# Reading a minibinder's interface with PqqD

Let's begin with the surface our binder covers. It is mostly helical, with a strand along one edge, and it mixes leucines and aromatic rings with charged side chains. It belongs to coenzyme PQQ synthesis protein D, or PqqD, from Clostridiaceae.

Here is the target sequence: MSKLSSSEVKNESDNFLLYIPIIKHDLYEVRKGNVYLIFIHDKPLEKVLRWLVKRPYKSEVQLDIIGSEVWLLIDGKSNIHDIGRMLFKKFGDDCYPIYDRLILYLKYLNKKGWISFKKDETISL

And here is the starting minibinder, 66 residues long: MTGAEFLRELENDEDENGFQLSDETFRRLKRALRADDRGDADAESAAIIANALWALLPRKNGKKRQ

Predicted complex (target, then binder):
């Protein structure tokens, strides 16, 4: 398993910055600037577990303030480069190095199935 | 990135910048990373890892994130 080193990320990120993230997990709420992803536990096996061990019907996970802004900037139209520019406008140096962190974050969200990517076909590569 | 590589970066960042995690926070992150390496990370563990990417990966020298 390769480490996402800064040099590897930089080479891939020149092409990857043109990808457009898309929300897949659309059950979320915004509270005081933080995004909370909501998960419903109502499948048949989960109902049995909830009864036996009092597992909650619903669980929520909080994204931190910068990660929440990134989530909210995912509009299905903006590519990763655009999202990074908008993130810098709001947070400045607090999100530096922007694209290294942003790329790792978005790839992790994609690994979990919470987002997908499409390539902007209108941009010649 | 593997859980071991991420923990090594975390330890380097703590030493260099004076950043400290509570013992509880560090244990939760370690558990989350181990679960993720196995493919077993639930949503809570995934959120712990995702949030750590903004807190713990390289940032400007001397600047502290909330």
């Amino acid at each position: 398993m390769s480490k996402l080193s800064s040099s590897e990320v930089k080479n891939e990120s020149d092409n990857f910055l043109l990808y457009i993230p898309i929300i897949k997990h659309d059950l979320y709420e915004v509270r005081k600037g933080n995004v909370y992803l909501i998960f419903i536990h109502d499948k048949p096996l989960e109902k049995v577990l909830r009864w036996l061990v009092k597992r909650p019907y619903k669980s929520e996970v909080q994204l931190d303030i910068i990660g929440s802004e990134v989530w909210l900037l995912i509009d299905g139209k903006s590519n990763i480069h655009d999202i990074g520019r908008m993130l810098f406008k709001k947070f400045g140096d607090d999100c530096y190095p922007i694209y290294d962190r942003l790329i790792l974050y978005l790839k992790y969200l994609n690994k979990k199935g919470w987002i997908s990517f499409k390539k902007d076909e209108t941009i010649s590569l | 990135m593997t859980g071991a590589e991420f923990l090594r970066e975390l330890e380097n960042d703590e030493d260099e910048n004076g950043f400290q995690l509570s013992d509880e926070t560090f244990r939760r992150l370690k558990r989350a990373l181990r679960a993720d390496d196995r493919g077993d990370a639930d949503a809570e563990s995934a959120a712990i890892i995702a949030n750590a990417l903004w807190a713990l990966l390289p940032r400007k020298n001397g600047k502290k994130r909330q």

Every structure and outcome we discuss is computed from a model of the interface, and none is measured.

At the start, the binder meets PqqD mainly through its third helix. Each variant makes one mutation in the template, meaning the best design so far, and replaces it only if the calculation prefers the result. Mutations are always in the binder.

## The binder's helices, away from the contact surface

We start with N12R. The binder's Asn12 sits in the first helix and has no lasting contact with the target. The calculation sees essentially no difference, so the template stays. Arginine finds no partner on PqqD either, which probably explains why its extra length and positive charge count for so little.

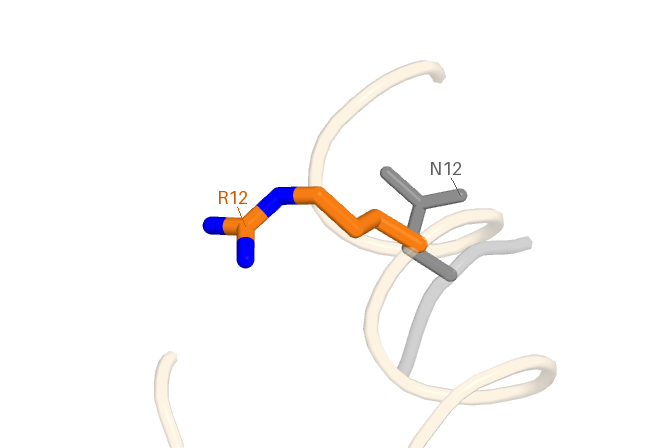
N12R, with the old side chain in gray and the new one in orange; target residues, blue in these close-ups, are too distant to appear here. Here and below, any dashes link polar atoms that lie close in one sampled model; the description keeps to bonds found in a majority of the models.

Next, I48T puts a smaller, polar side chain in the third helix, where the binder's Ile48 does not engage the target. Predicted binding is about level, and we keep isoleucine. Thr48 makes no contact of its own, but the binder settles differently: its Phe6 and Glu9 reach the target's Leu104, while parts of the third helix lose contact. Those changes may roughly cancel.

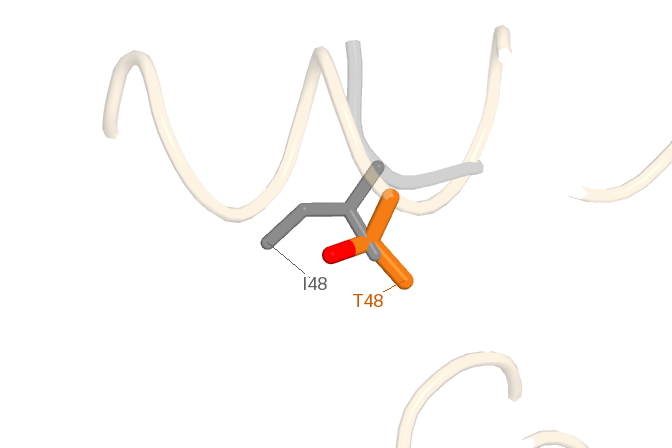
I48T, with no target residue near enough to draw.

T25I makes the opposite exchange in the second helix, where the binder's Thr25 is also out of contact with PqqD. This mutation is predicted to destabilize the complex, and we drop it. Ile25 gains no partner, so the contacts don't explain the loss. An effect on the binder's own fold is one possibility.

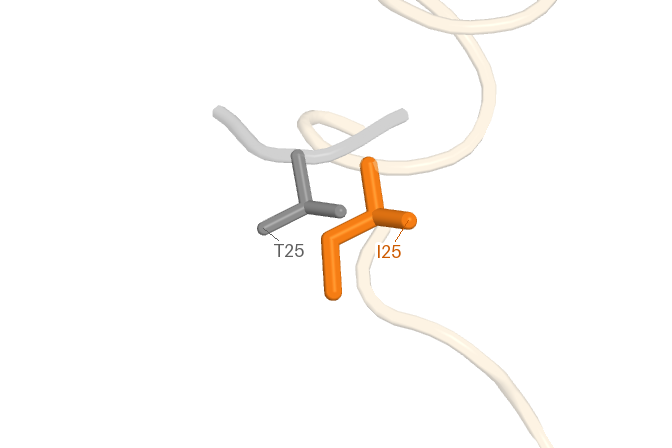
T25I, with no target residue within drawing range.

## Around the target's Trp114, Leu104 and Asp100

Now consider A46L, in the third helix. The binder's small Ala46 rests against the target's Tyr108, Lys112 and Trp114. The variant is expected to be a stronger binder, and it becomes the template.

Leu46 keeps Lys112 and Trp114 as neighbors and trades Tyr108 for Val61, on the target's strand. The binder also repositions, bringing its Met1 against the target's Lys107 and Tyr108 and into a backbone hydrogen bond with Lys111, while some third-helix contacts disappear. Leucine plausibly spans a nonpolar gap that a methyl group cannot fill, though the repositioning may contribute too.

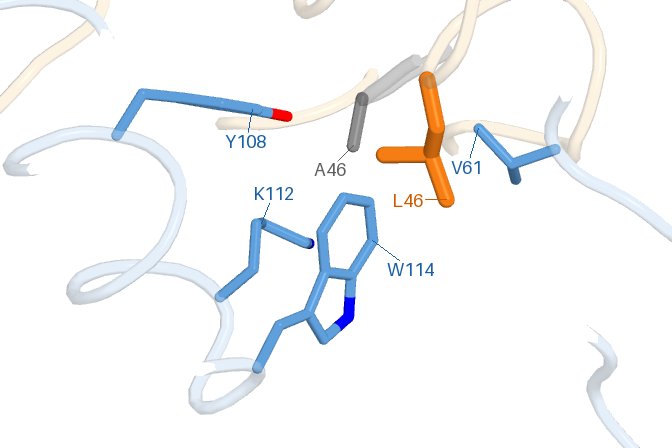
A46L among the target's Val61, Tyr108, Lys112 and Trp114.

With L10Q, we put an amide in the first helix, where the binder's Leu10 only grazes the target's Leu104. The predicted loss is large, so leucine stays. Gln10 has no persistent target contact, and the binder moves, undoing the contacts Met1 has just gained. Losing so light a touch hardly accounts for the size of the effect. More likely, Leu10 also supports the binder's hydrophobic core, where a polar amide would be costly to bury.

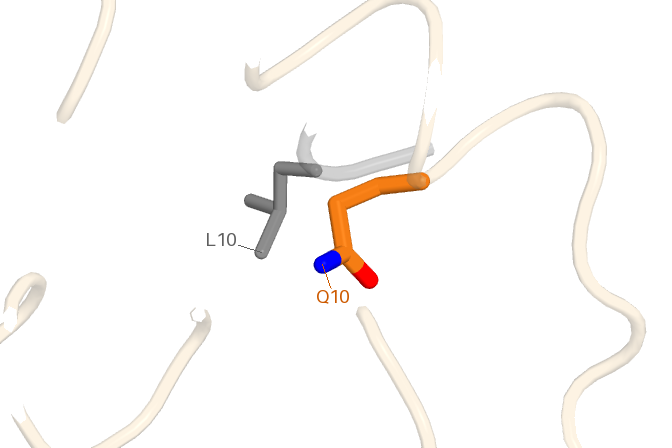
L10Q, with the old binder superimposed on the new pose and no target residue close enough to show.

L53P takes us toward the end of the third helix. The binder's Leu53 lies against the target's Leu104 and Tyr105 and makes a backbone hydrogen bond to Arg101. Proline is favored by the calculation and joins Leu46 in the template.

Pro53 nestles against Arg101, Leu104 and Tyr105, and the binder's first helix engages more fully: Glu9 forms a salt bridge with the target's Lys107, Leu10 meets Leu104, and Asp13 meets Asp100. Proline usually disrupts helices, since it lacks a backbone amide hydrogen. Near the helix end that cost may be tolerable, and the compact ring may leave room for the first helix to approach.

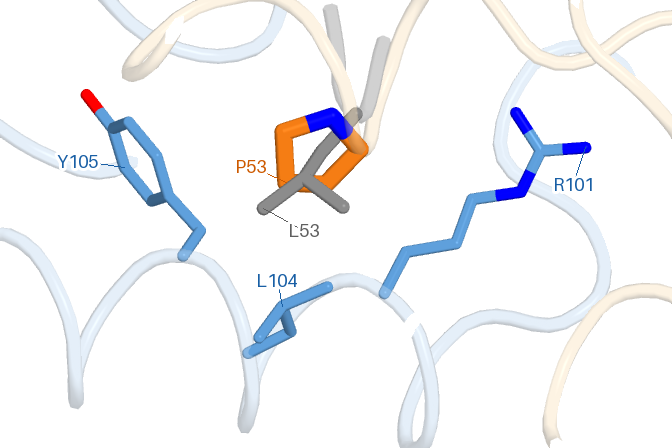
L53P beside the target's Arg101, Leu104 and Tyr105.

That brings us to D13I. The binder's Asp13 touches the target's Asp100, placing negative charges close together. The mutation is predicted to strengthen binding, and we carry it forward with Leu46 and Pro53.

Ile13 still touches Asp100 and also reaches the target's Arg101 and Leu104. Elsewhere, the binder's Asp37 gains a salt bridge to Lys111, while its Asn17 loses a hydrogen bond to Asp100. Isoleucine probably both relieves repulsion and adds nonpolar packing, and this variant cannot separate the two effects.

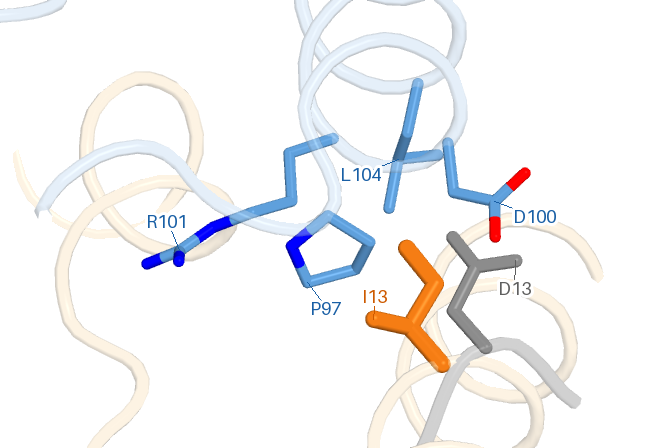
D13I with the target's Pro97, Asp100, Arg101 and Leu104.

## The polar edges

N51K changes a third-helix residue beside the end of the target's strand. The binder's Asn51 hydrogen-bonds to the backbone of Gln62 and Asp64 and lies against Leu63 and Asp64. We see neither a predicted gain nor a loss, and asparagine remains. Lys51 hydrogen-bonds to Gln62 and lies along Gln62 and Asp64, so this edge appears to accept more than one hydrogen-bond donor.

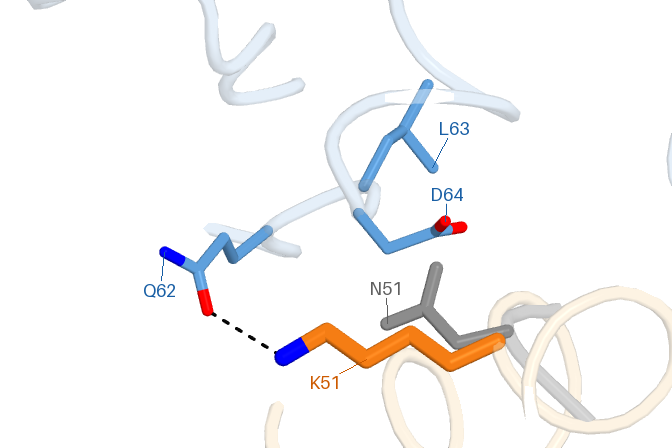
N51K next to the target's Gln62, Leu63 and Asp64.

What about E9V? The binder's Glu9 touches the target's Leu104 and pairs with Lys107. Modelled binding hardly moves, and the template is unchanged. Val9 keeps the Leu104 contact without the salt bridge. An exposed ion pair competes with water, which may be why this one seems dispensable.

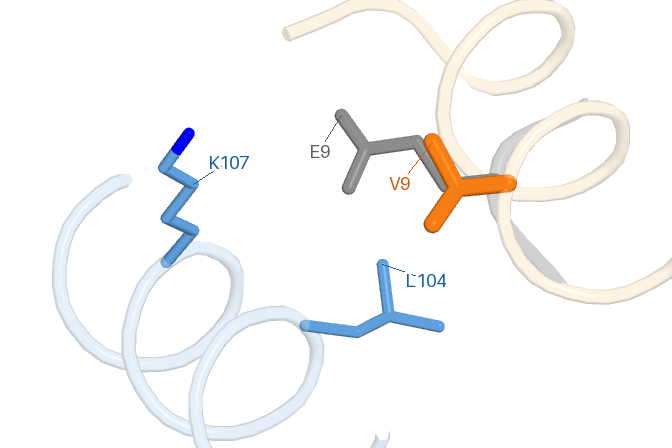
E9V near the target's Leu104 and Lys107.

D36L alters the second helix. The binder's Asp36 hydrogen-bonds to the target's Tyr108, rests against Tyr108 and Lys112, and forms salt bridges with Lys111 and Lys112. The complex is predicted to be about as stable as before, so aspartate stays.

Leu36 merely brushes Tyr108 and Lys112, and the binder's Asp37 loses its salt bridge as well. Meanwhile, its Leu46 gains a backbone hydrogen bond to Tyr108 and contact with Lys112. These may compensate, or the charged network may be worth less than it looks.

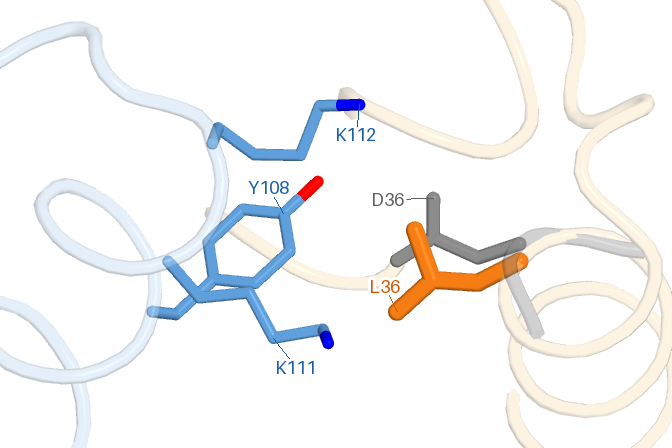
D36L with the target's Tyr108, Lys111 and Lys112.

## The binder's tail and the first helix's contact face

N61G removes a side chain from the binder's tail, where Asn61 has no regular partner on PqqD. The calculation is indifferent, and we leave the mutation behind. Gly61 is equally unengaged, so any added flexibility probably falls outside the interface.

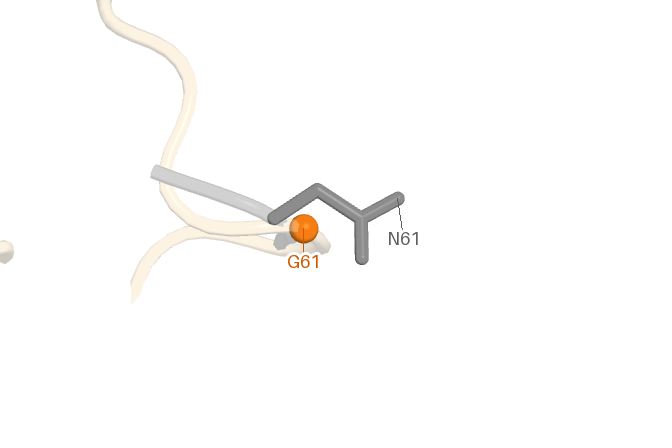
N61G, with no target residue close enough to include.

Back in the first helix, L10I changes the branching of the binder's Leu10, which now rests on the target's Leu104. This variant is expected to bind about equally well, and we retain leucine. Ile10 preserves that contact, although the binder's Glu9 loses its salt bridge. Together with the glutamine result on an earlier template, this suggests that hydrophobic character matters more here than exact shape.

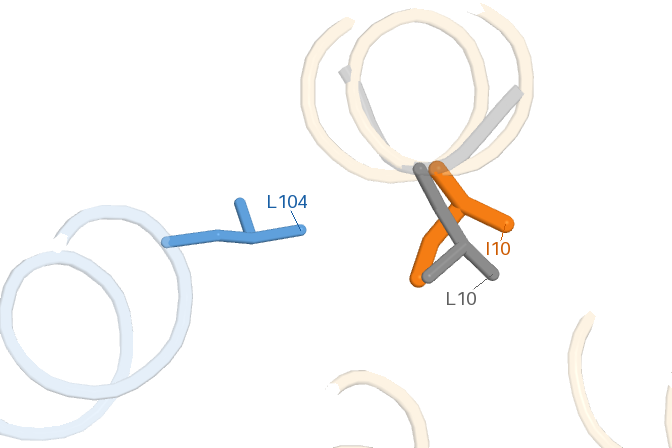
L10I against the target's Leu104.

Next door, E9Y substitutes an aromatic ring for the binder's Glu9, the partner of the target's Leu104 and Lys107. Predicted binding holds steady, and so does the template. Tyr9 touches Leu104 and the target's Asp100, with no salt bridge. The larger surface apparently offers no net advantage.

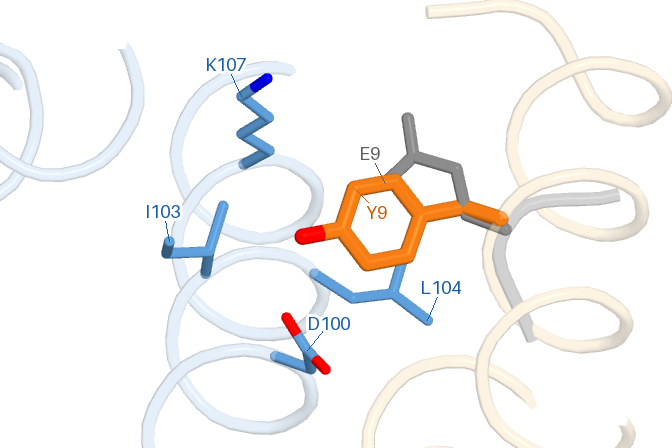
E9Y among the target's Asp100, Ile103, Leu104 and Lys107.

N61D returns us to the tail, adding a negative charge in place of the binder's unengaged Asn61. It is neither favored nor disfavored by the calculation, and is not kept. Asp61, like glycine, forms no lasting contact, consistent with a position that contributes little to the interface.

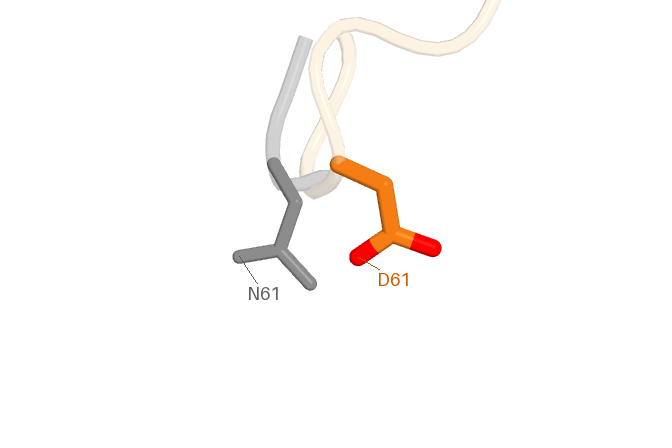
N61D, with the target too far away to be drawn.

## Around the target's Arg101 and Lys107

A55W puts a bulky ring at the end of the third helix, where the binder's Ala55 just brushes the target's Arg101. Computed stability is much the same, so alanine stays. Trp55 only skims Arg101 and the target's Asp64, with some reshuffling of nearby contacts. Presumably there is no pocket here to bury the ring.

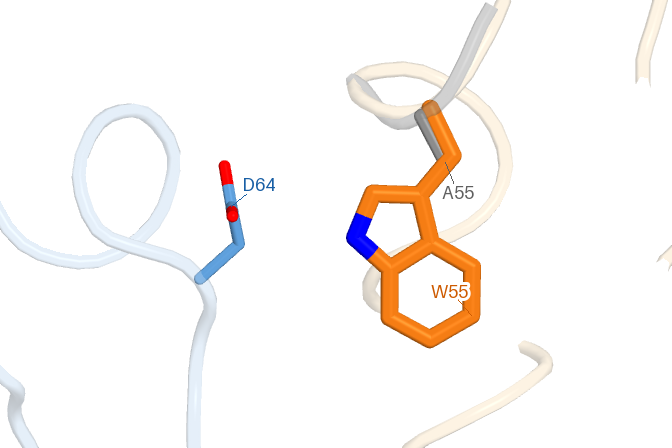
A55W beside the target's Asp64.

One residue earlier comes W54I. The binder's Trp54 sits among the target's Asp64, Ile66, Leu87, Arg101, Leu102 and Tyr105, with a backbone hydrogen bond to Arg101. The mutation is predicted to weaken binding, and we keep tryptophan.

Ile54 retains Ile66, Tyr105 and the hydrogen bond, and touches the target's Gly67, but its packing no longer extends to Asp64, Leu87, Arg101 or Leu102. Being hydrophobic is apparently not enough. This pocket seems to need the reach and breadth of the indole ring.

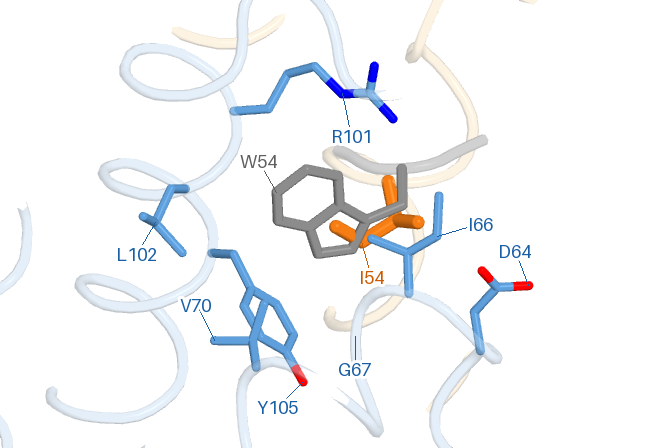
W54I with the target's Asp64, Ile66, Gly67, Val70, Arg101, Leu102 and Tyr105.

E9D keeps the charge of the binder's Glu9 but shortens the side chain that reaches the target's Leu104 and Lys107. There is no appreciable predicted change, and glutamate remains. Asp9 touches Leu104 but loses the salt bridge. Valine, tyrosine and aspartate all do this without an evident penalty, which suggests that the ion pair adds little.

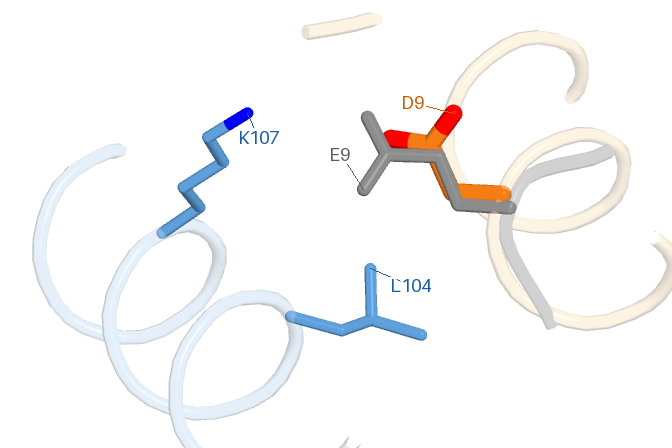
E9D alongside the target's Leu104 and Lys107.

L56S lies in the loop just after the third helix, where the binder's Leu56 makes only glancing contact with the target's Arg101. The variant is expected to be a comparable binder and is not adopted. Ser56 hydrogen-bonds to Arg101, but that arginine loses its packing with the binder's Pro53 and its hydrogen bond with the Trp54 backbone. The new interaction seems simply to replace existing ones.

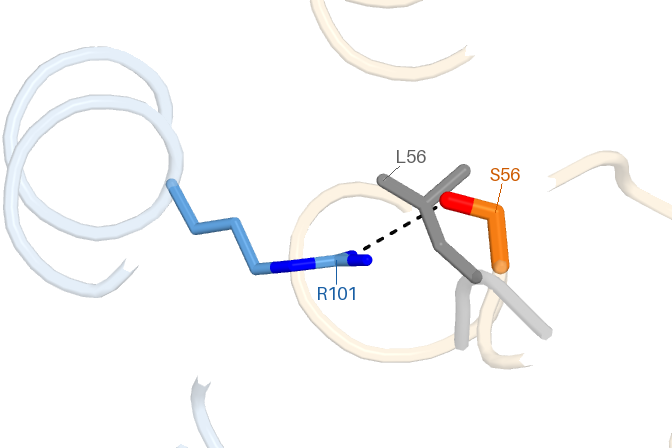
L56S next to the target's Arg101.

M1E changes the binder's amino terminus, where Met1 leans on the target's Lys107 and makes a backbone hydrogen bond to Lys111. Predicted binding is about the same, and methionine stays. Despite those lysines, Glu1 holds no lasting contact. Chain ends are often mobile, which may make their contacts cheap to lose.

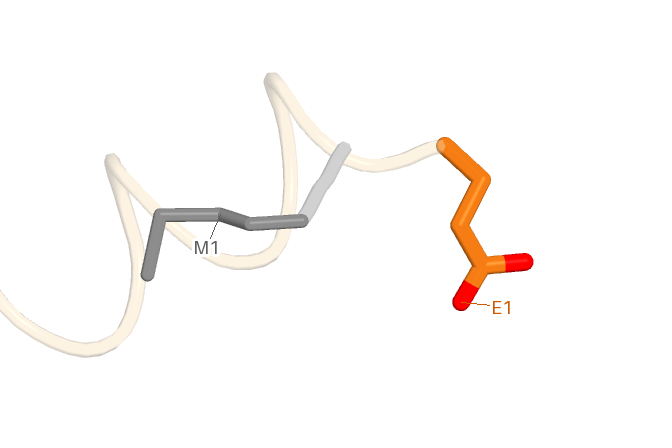
M1E, with the old binder overlaid on the new pose and no target residue near enough to display.

## The interface as a whole

The best design in the series combines A46L, L53P and D13I. It is expected to be a much stronger binder than the starting design, and its interface is modelled with confidence.

Here is its sequence: MTGAEFLRELENIEDENGFQLSDETFRRLKRALRADDRGDADAESLAIIANAPWALLPRKNGKKRQ

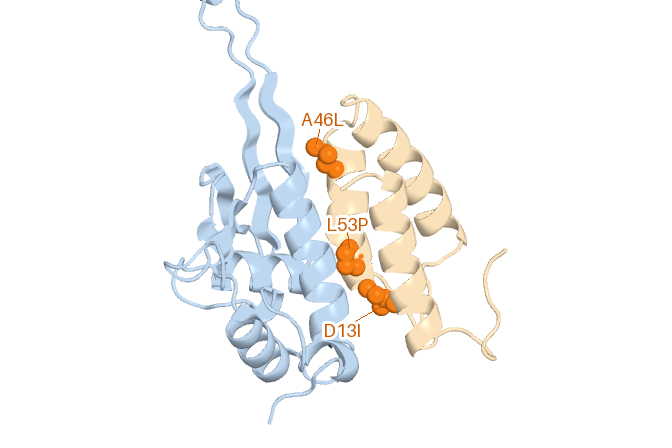
The whole final complex, with the target in pale blue, the binder in pale orange, and side chains that differ from the start as orange spheres.

So what does this surface want from a binder? The predictions favor nonpolar side chains sized to their sites. On the binder's third helix, that means tryptophan at 54, reaching the target's Leu87 and Leu102, and leucine at 46, between Val61 and Trp114. A compact proline is preferred at 53, against Arg101, Leu104 and Tyr105. On the first helix, the predictions favor isoleucine at 13 and either leucine or isoleucine at 10, both meeting the target's Leu104.

The polar edges are more forgiving, at least one mutation at a time. Binder position 51 accepts asparagine or lysine, and the salt bridges from positions 9 and 36 can each go with little predicted effect. Extra bulk at 9 or 55 brings no computed benefit.

What the predictions tell us to avoid in the binder is a polar residue such as glutamine at 10, a negative charge at 13 facing the target's Asp100, too small a side chain at 46 or 54, and, for reasons the contacts do not reveal, isoleucine in place of Thr25.